Side-chain chemistry of a minibinder against a Campylobacter YopX protein

A binder that covers aromatic and aliphatic side chains must also accommodate the charged and polar groups among them. That is the problem posed by this site on a YopX protein domain-containing protein from Campylobacter, addressed here by a helical minibinder of 87 residues. All structures and outcomes are computed rather than measured, so each statement about binding is a prediction drawn from a modelled interface.

Target sequence: MKLSDFDFRVWDGKKYINNIKGGVYIHKINDHIKCLNRNQDCYDYEFELDDLDNSNLEIELFTGLYDKNGKKIYEGDIVSYITFQGTTLFYFVTINKDINIFEIFRIANLEKFELYNRTENDRFSLYLFSKINDMKDIEVIGNIHNKAELLEVKEQK

Starting binder sequence: EELAELLARKFLEASLDPEKFKKFKEVLKDVKKEVGLEGVREIFREYLNEEVIEKFIENVDDPVLREEIKQRVLEIYKELGIDISLN

Co-folded model of the target and the binder:
Amino acid sequence: MKLSDFDFRVWDGKKYINNIKGGVYIHKINDHIKCLNRNQDCYDYEFELDDLDNSNLEIELFTGLYDKNGKKIYEGDIVSYITFQGTTLFYFVTINKDINIFEIFRIANLEKFELYNRTENDRFSLYLFSKINDMKDIEVIGNIHNKAELLEVKEQK
Amino acid sequence: EELAELLARKFLEASLDPEKFKKFKEVLKDVKKEVGLEGVREIFREYLNEEVIEKFIENVDDPVLREEIKQRVLEIYKELGIDISLN
Repeated sequence: MKLSDFDFRVWDGKKYINNIKGGVYIHKINDHIKCLNRNQDCYDYEFELDDLDNSNLEIELFTGLYDKNGKKIYEGDIVSYITFQGTTLFYFVTINKDINIFEIFRIANLEKFELYNRTENDRFSLYLFSKINDMKDIEVIGNIHNKAELLEVKEQK
Repeated sequence: EELAELLARKFLEASLDPEKFKKFKEVLKDVKKEVGLEGVREIFREYLNEEVIEKFIENVDDPVLREEIKQRVLEIYKELGIDISLN
């Protein structure tokens, strides 16, 4: 993976914090990773990084794919797909932690966040999904943490 | 199941347009790697059977396009080694 293809977002339990004042720094030393924020109250000659509360931080990885509007698709995203027949389908993007591969699941009920059949035979990789579909038919409409926005889509089913 | 429905929809879309049909053949190679040739055959037998294909073609008004769709369907079934009979 090229560095230019790497990205992430951070959820703190209440909001995404990538745009907070002072930024988000991923600090990796040996096998430890911390999220830090630049102290805004220090003098110019003091560069200090404060610990963020890591107890509730979740990192969601960029998949390397973009939707029809050029928006990055992240782990945890909910996307829409409009079929050539005009039907709108909804999918949940996630990672299979056992094999570290991005996967995609069709959503049966968007309001209740109910997925279709979750057997081994019903899973397939996001890579294969991107090969089958033209990404210009895909749009990010929300994510696992901001489900309230999804209620506006229910009426179109 | 979800893969099967997605692939079936993509095939029907691709049958309408020569350029999409070329791309679909490449898509089919990738799907074969994932589920194997017999997996693809099973998807086609269940989700793209004669009834489904005939109903899809009946909704196309242009007789020339209908014939082109039939030829594209027959080509893929031949490549997969499965039988289909179209009117």

Each variant is made from, and compared with, the incumbent, the best design so far. The starting design is the first incumbent.

L3Y scores below the incumbent. The binder's L3, in helix 1, rests against the target's F124 and L128, whereas the tyrosine variant cannot be placed reliably on the target. A larger, rigid ring with a polar tip may fit this spot less well than leucine.

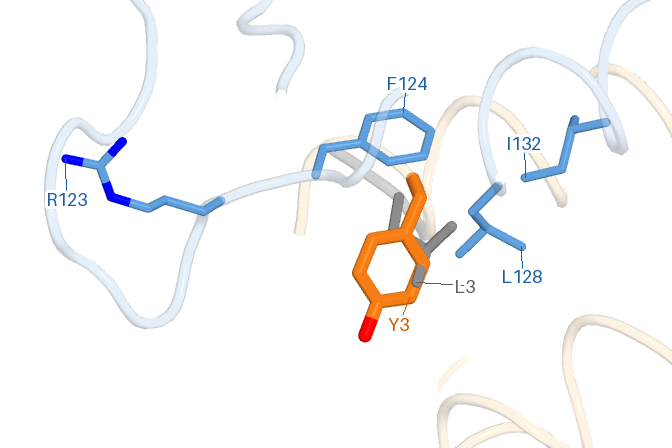
L3Y is shown near the target's F124 and L128, with the old side chain gray, the new one orange and target residues blue. The close-ups each come from a single predicted structure, whose polar contacts are dashed; the text goes by what most predictions agree on, which may be fewer bonds.

E2G/E13Y/D30E is a poorer predicted binder. In the incumbent, E2 lies against the target's R106 and F124, E13 meets its F84, and D30 grazes its L128 and K131. The variant has no dependable bound arrangement, and this comparison cannot assign the loss to any one mutation.

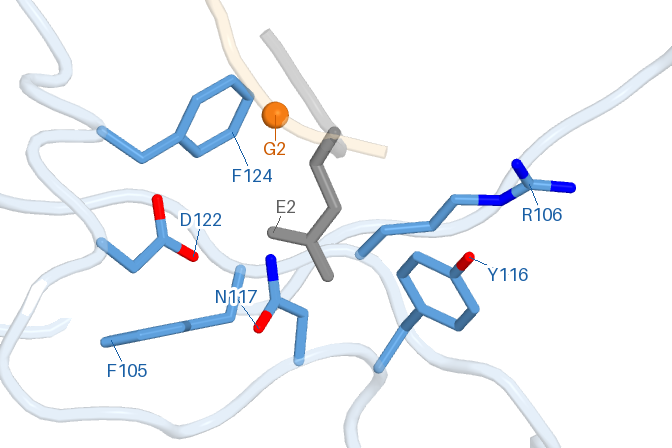
The E2G mutation of this variant is shown with the target's R106, D122 and F124.

With E1Q/E2Y/K10L, the modelled interface deteriorates. The binder's E1 makes a backbone hydrogen bond to the target's D122, and its K10 leans on the target's I132. The variant removes three charges and puts a bulky ring at position 2, but its placement is too uncertain to show which change matters.

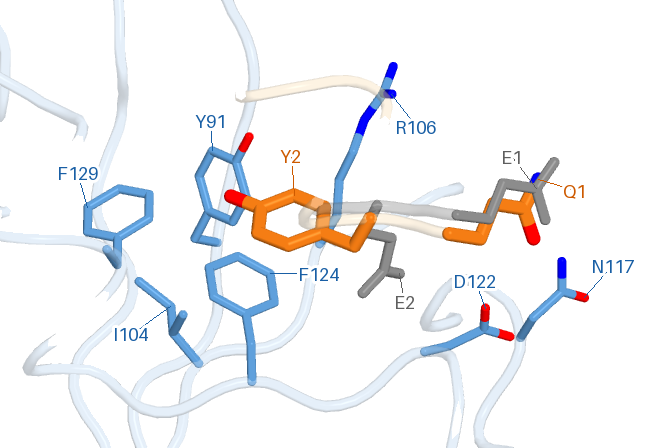
E2Y and E1Q, laid onto the earlier design's pose, appear beside the target's R106, D122 and F124.

E2G alone brings a large predicted gain and becomes the incumbent. Where glutamate pressed against the target's R106 and F124, glycine only brushes them and their neighbours. The binder's L3 gains a backbone-to-backbone hydrogen bond with the target's N121, while E1 and L6 reach the target's Y116 and Y81, respectively. Two like-charge encounters also disappear, binder E1 with target D122 and binder R9 with target R106. Removing the side chain probably lets helix 1 settle into a better position. The earlier loss with E2G/E13Y/D30E therefore points to one or both of the accompanying mutations.

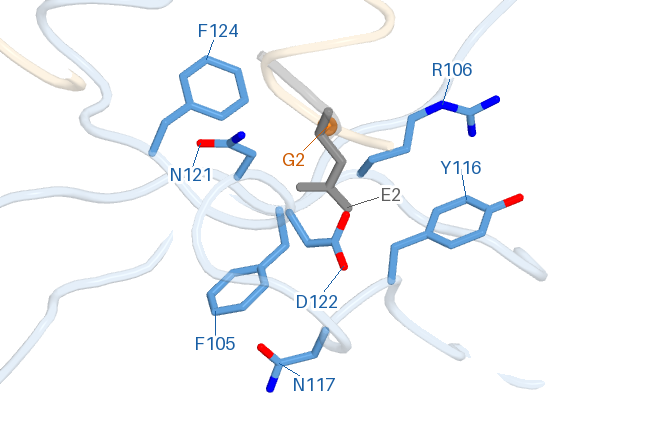
E2G is shown with the target's R106, N121, D122 and F124.

D30K scores far below the new incumbent. The binder's D30, in helix 2, only skims the target's Y127, L128 and K131, yet with lysine there no convincing complex emerges. Repulsion from K131 is a plausible cause, since charges act on each other without close packing.

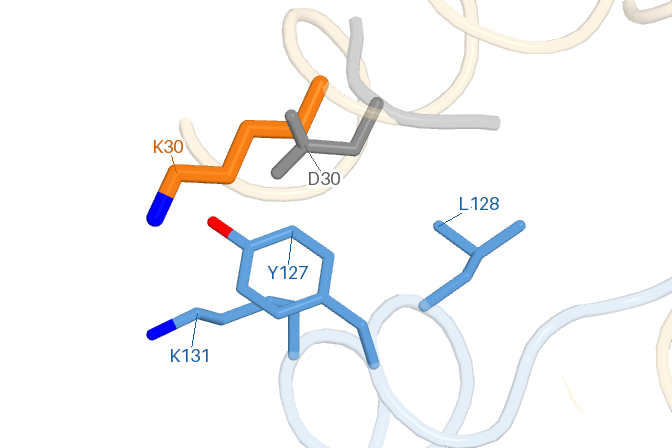
D30K is shown opposite the target's Y127, L128 and K131.

E1S leaves predicted binding about unchanged and is not kept. The binder's first residue gives up its contact with the target's Y116 and its backbone hydrogen bond to D122, and lies against N121 instead. Binder V27 also picks up target K131. The terminus seems able to trade contacts at little cost.

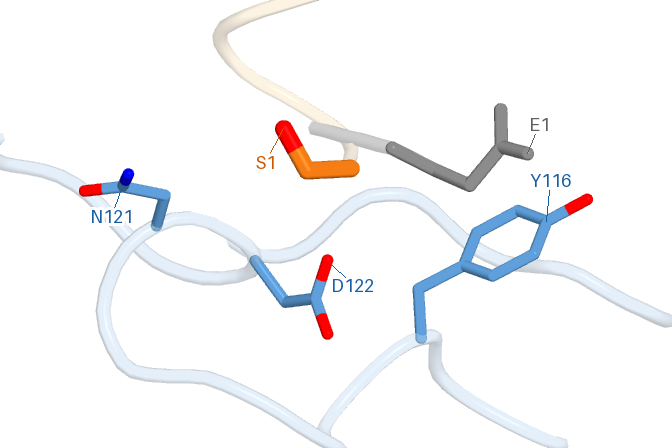
E1S appears beside the target's Y116, N121 and D122.

E5D produces a large predicted loss. The binder's E5, in helix 1, forms a salt bridge with the target's R106, whereas aspartate holds no lasting contact. The binder's N-terminal contacts rearrange, and its L6 loses the target's I132. Aspartate has the same charge but is one methylene shorter, which suggests that the salt bridge depends on reach.

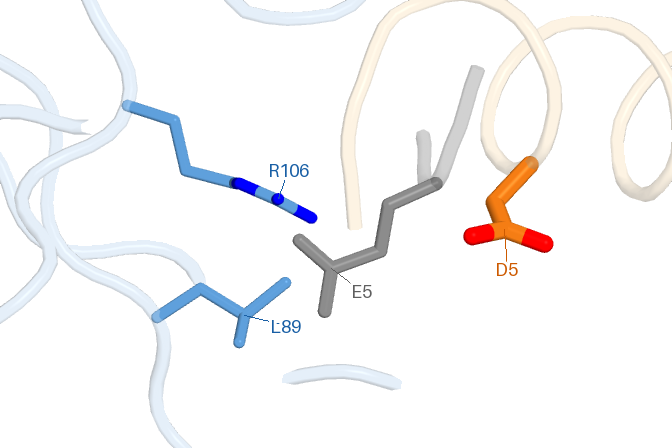
E5D is shown with the target's L89 and R106.

L3F/E5R/L6G is a much poorer predicted binder. The incumbent's L6 nestles among the target's Y81, F124, F129, I132 and N133, and glycine has no side chain to fill that space. Arginine reverses the charge facing the target's R106, while phenylalanine enlarges binder position 3. Any of these could explain why the variant finds no well-defined position.

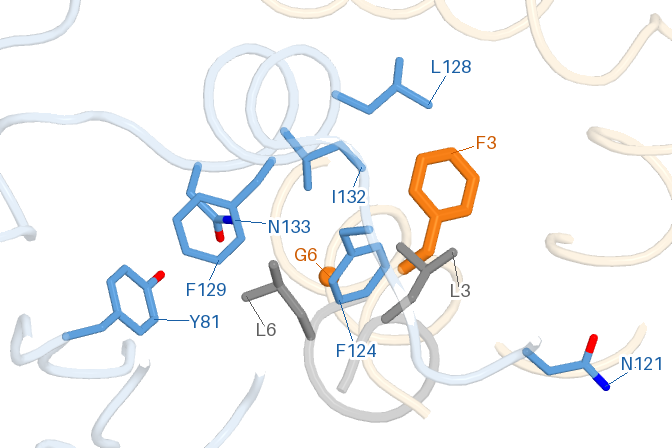
L3F and L6G are shown among the target's Y81, F124, L128, F129 and I132.

With E13F, the modelled interface deteriorates sharply. The binder's E13, further along helix 1, lies against the target's F84, and the variant cannot be positioned with confidence. Pairing two aromatic rings can be favourable, but the flexible stem of glutamate may suit the available space better.

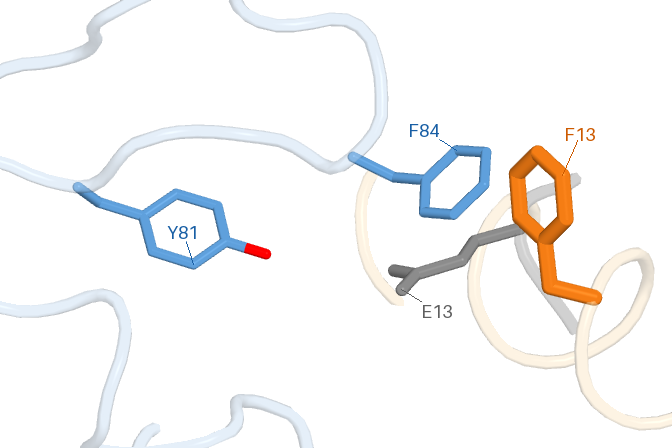
E13F appears next to the target's Y81 and F84.

E1R/K10A/E34W scores far below the incumbent. The binder's E34, in helix 2, hydrogen bonds to both the backbone and side chain of the target's S125 and touches L128. Tryptophan cannot accept hydrogen bonds as a carboxylate does. Alanine also shortens the side chain that met the target's I132, and arginine reverses the charge near its D122. The bound geometry is uncertain, and the three effects cannot be separated.

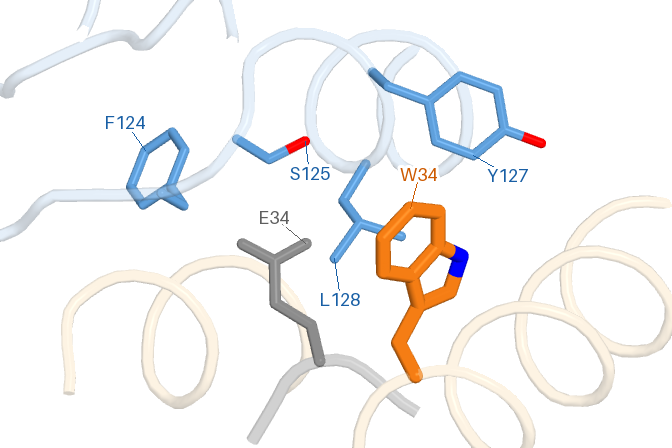
E34W is shown with the target's F124, S125, Y127 and L128.

E1S/R9L/S15L is a better predicted binder and becomes the incumbent, retaining E2G. The binder's L9 contacts the target's T83 as arginine did, S1 only grazes the target's D122, and position 15 has no persistent target contact before or after. The backbone hydrogen bond between binder L3 and target N121 is lost, so the contacts do not readily explain the gain. Since E1S alone was neutral, one or both leucines may contribute, perhaps by removing positive charge or stabilizing helix 1, but neither is tested alone.

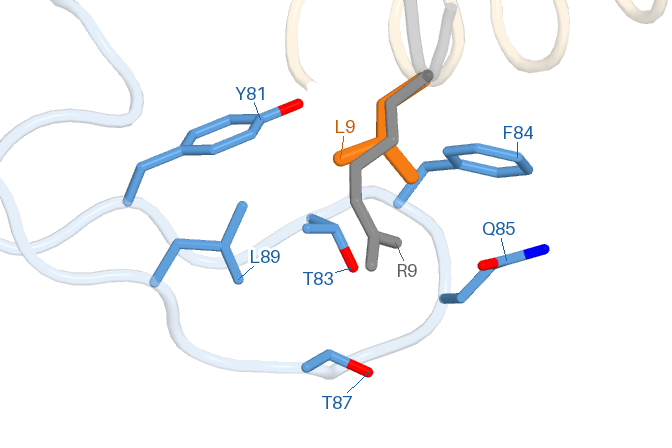
R9L is shown near the target's Y81, T83, F84 and L89.

E13W gives a predicted loss against this incumbent. Tryptophan still lies against the target's F84, as glutamate did, so the contacts offer no clear cause. Together with E13F, the result suggests that a large aromatic side chain is a poor match for binder position 13.

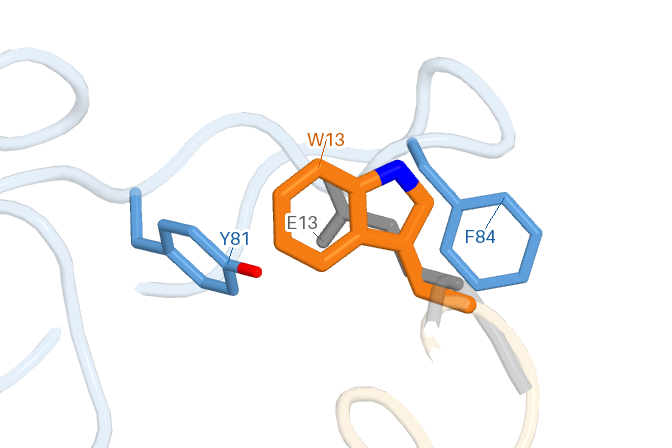
E13W is shown beside the target's Y81 and F84.

E5Q scores below the incumbent. Glutamine replaces the salt bridge to the target's R106 with a hydrogen bond, and it also touches and hydrogen bonds to the target's Y116. These neutral interactions apparently do not make up for the ion pair. Read alongside E5D, this indicates that binder position 5 needs both the charge and the length of glutamate.

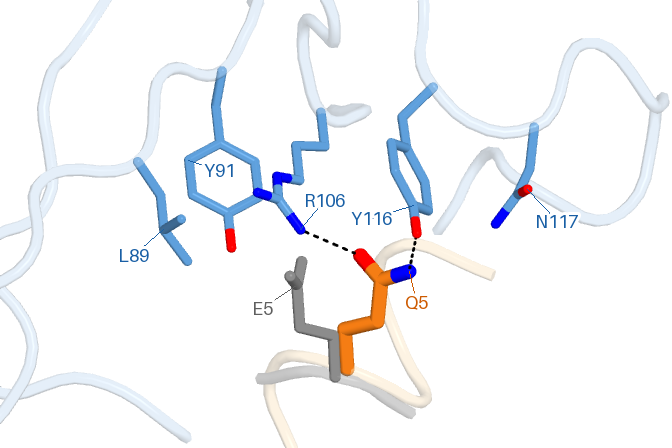
E5Q appears with the target's Y91, R106 and Y116.

For S1Q/E5K/L6I, the predicted loss is large. The binder's S1 had little contact to lose, but lysine puts a positive charge where E5 paired with the target's R106. Isoleucine, branched close to the backbone, may also fit the aromatic surroundings of binder L6 poorly. No trustworthy complex is available to distinguish these explanations.

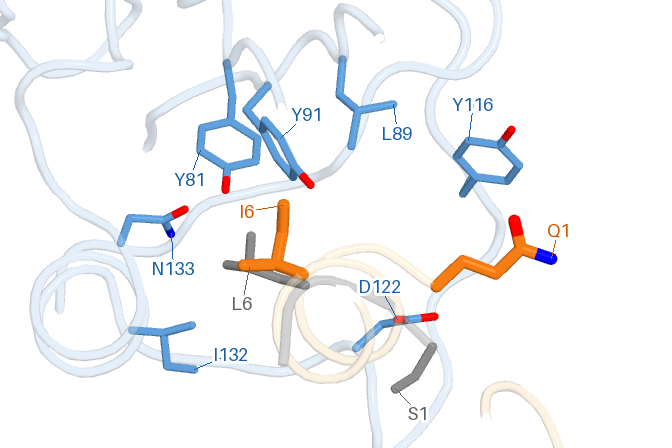
L6I and S1Q are shown with the target's Y81, Y116, D122, I132 and N133.

L3M/E13W/D30K is a far poorer predicted binder. It alters the leucine resting on the target's F124 and L128, the glutamate on F84 and the aspartate near K131, and its position on the target is unresolved. E13W and D30K each brought a loss alone, so the result says little about methionine at binder position 3.

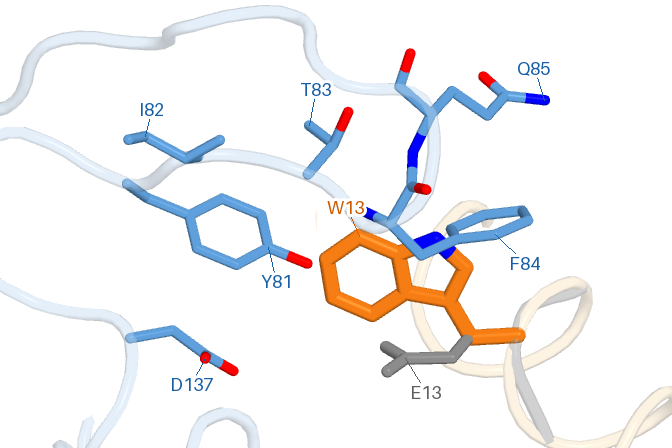
E13W, laid onto the earlier design's pose, is shown near the target's Y81, T83, F84 and D137.

The best design overall carries E1S/E2G/R9L/S15L. It scores far above the starting design, and its interface is predicted with confidence.

Final binder sequence: SGLAELLALKFLEALLDPEKFKKFKEVLKDVKKEVGLEGVREIFREYLNEEVIEKFIENVDDPVLREEIKQRVLEIYKELGIDISLN

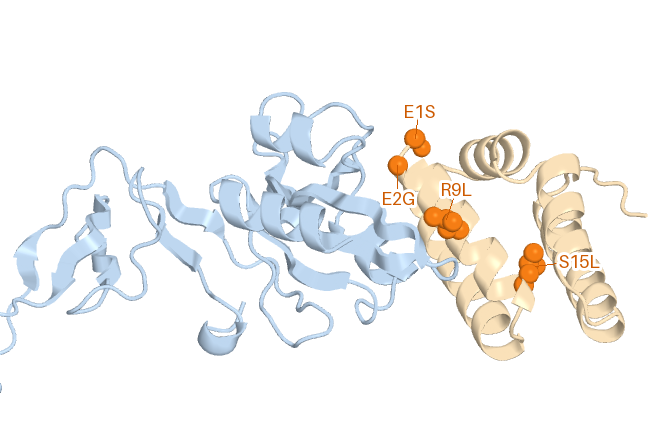
The whole final complex is shown with the target pale blue, the binder pale orange and the side chains that differ from the start as orange spheres.

The predictions favor an interface carried mainly by binder helix 1. Its L3 covers the target's F124 and L128, and its L6 sits among the target's Y81, F124, F129, I132 and N133. Binder L9 meets target T83, while binder L12, E13 and L16, with F56 from helix 4, gather around target F84. From helix 2, the binder's V27 and V31 add nonpolar contact with the target's I132. Polar partners complete the site: binder E5 and K10 form salt bridges with target R106 and D137, respectively, and binder E34 hydrogen bonds to target S125.

The clearest predicted preferences in the binder are glycine at position 2, where room appears to matter, and glutamate at position 5, while position 1 accepts either serine or glutamate. Keeping L6, K10 and E34 is sensible, although each was changed only alongside other mutations. The predictions disfavor tyrosine at position 3, a shorter or uncharged side chain at position 5, aromatic rings at position 13 and lysine in place of the aspartate at position 30.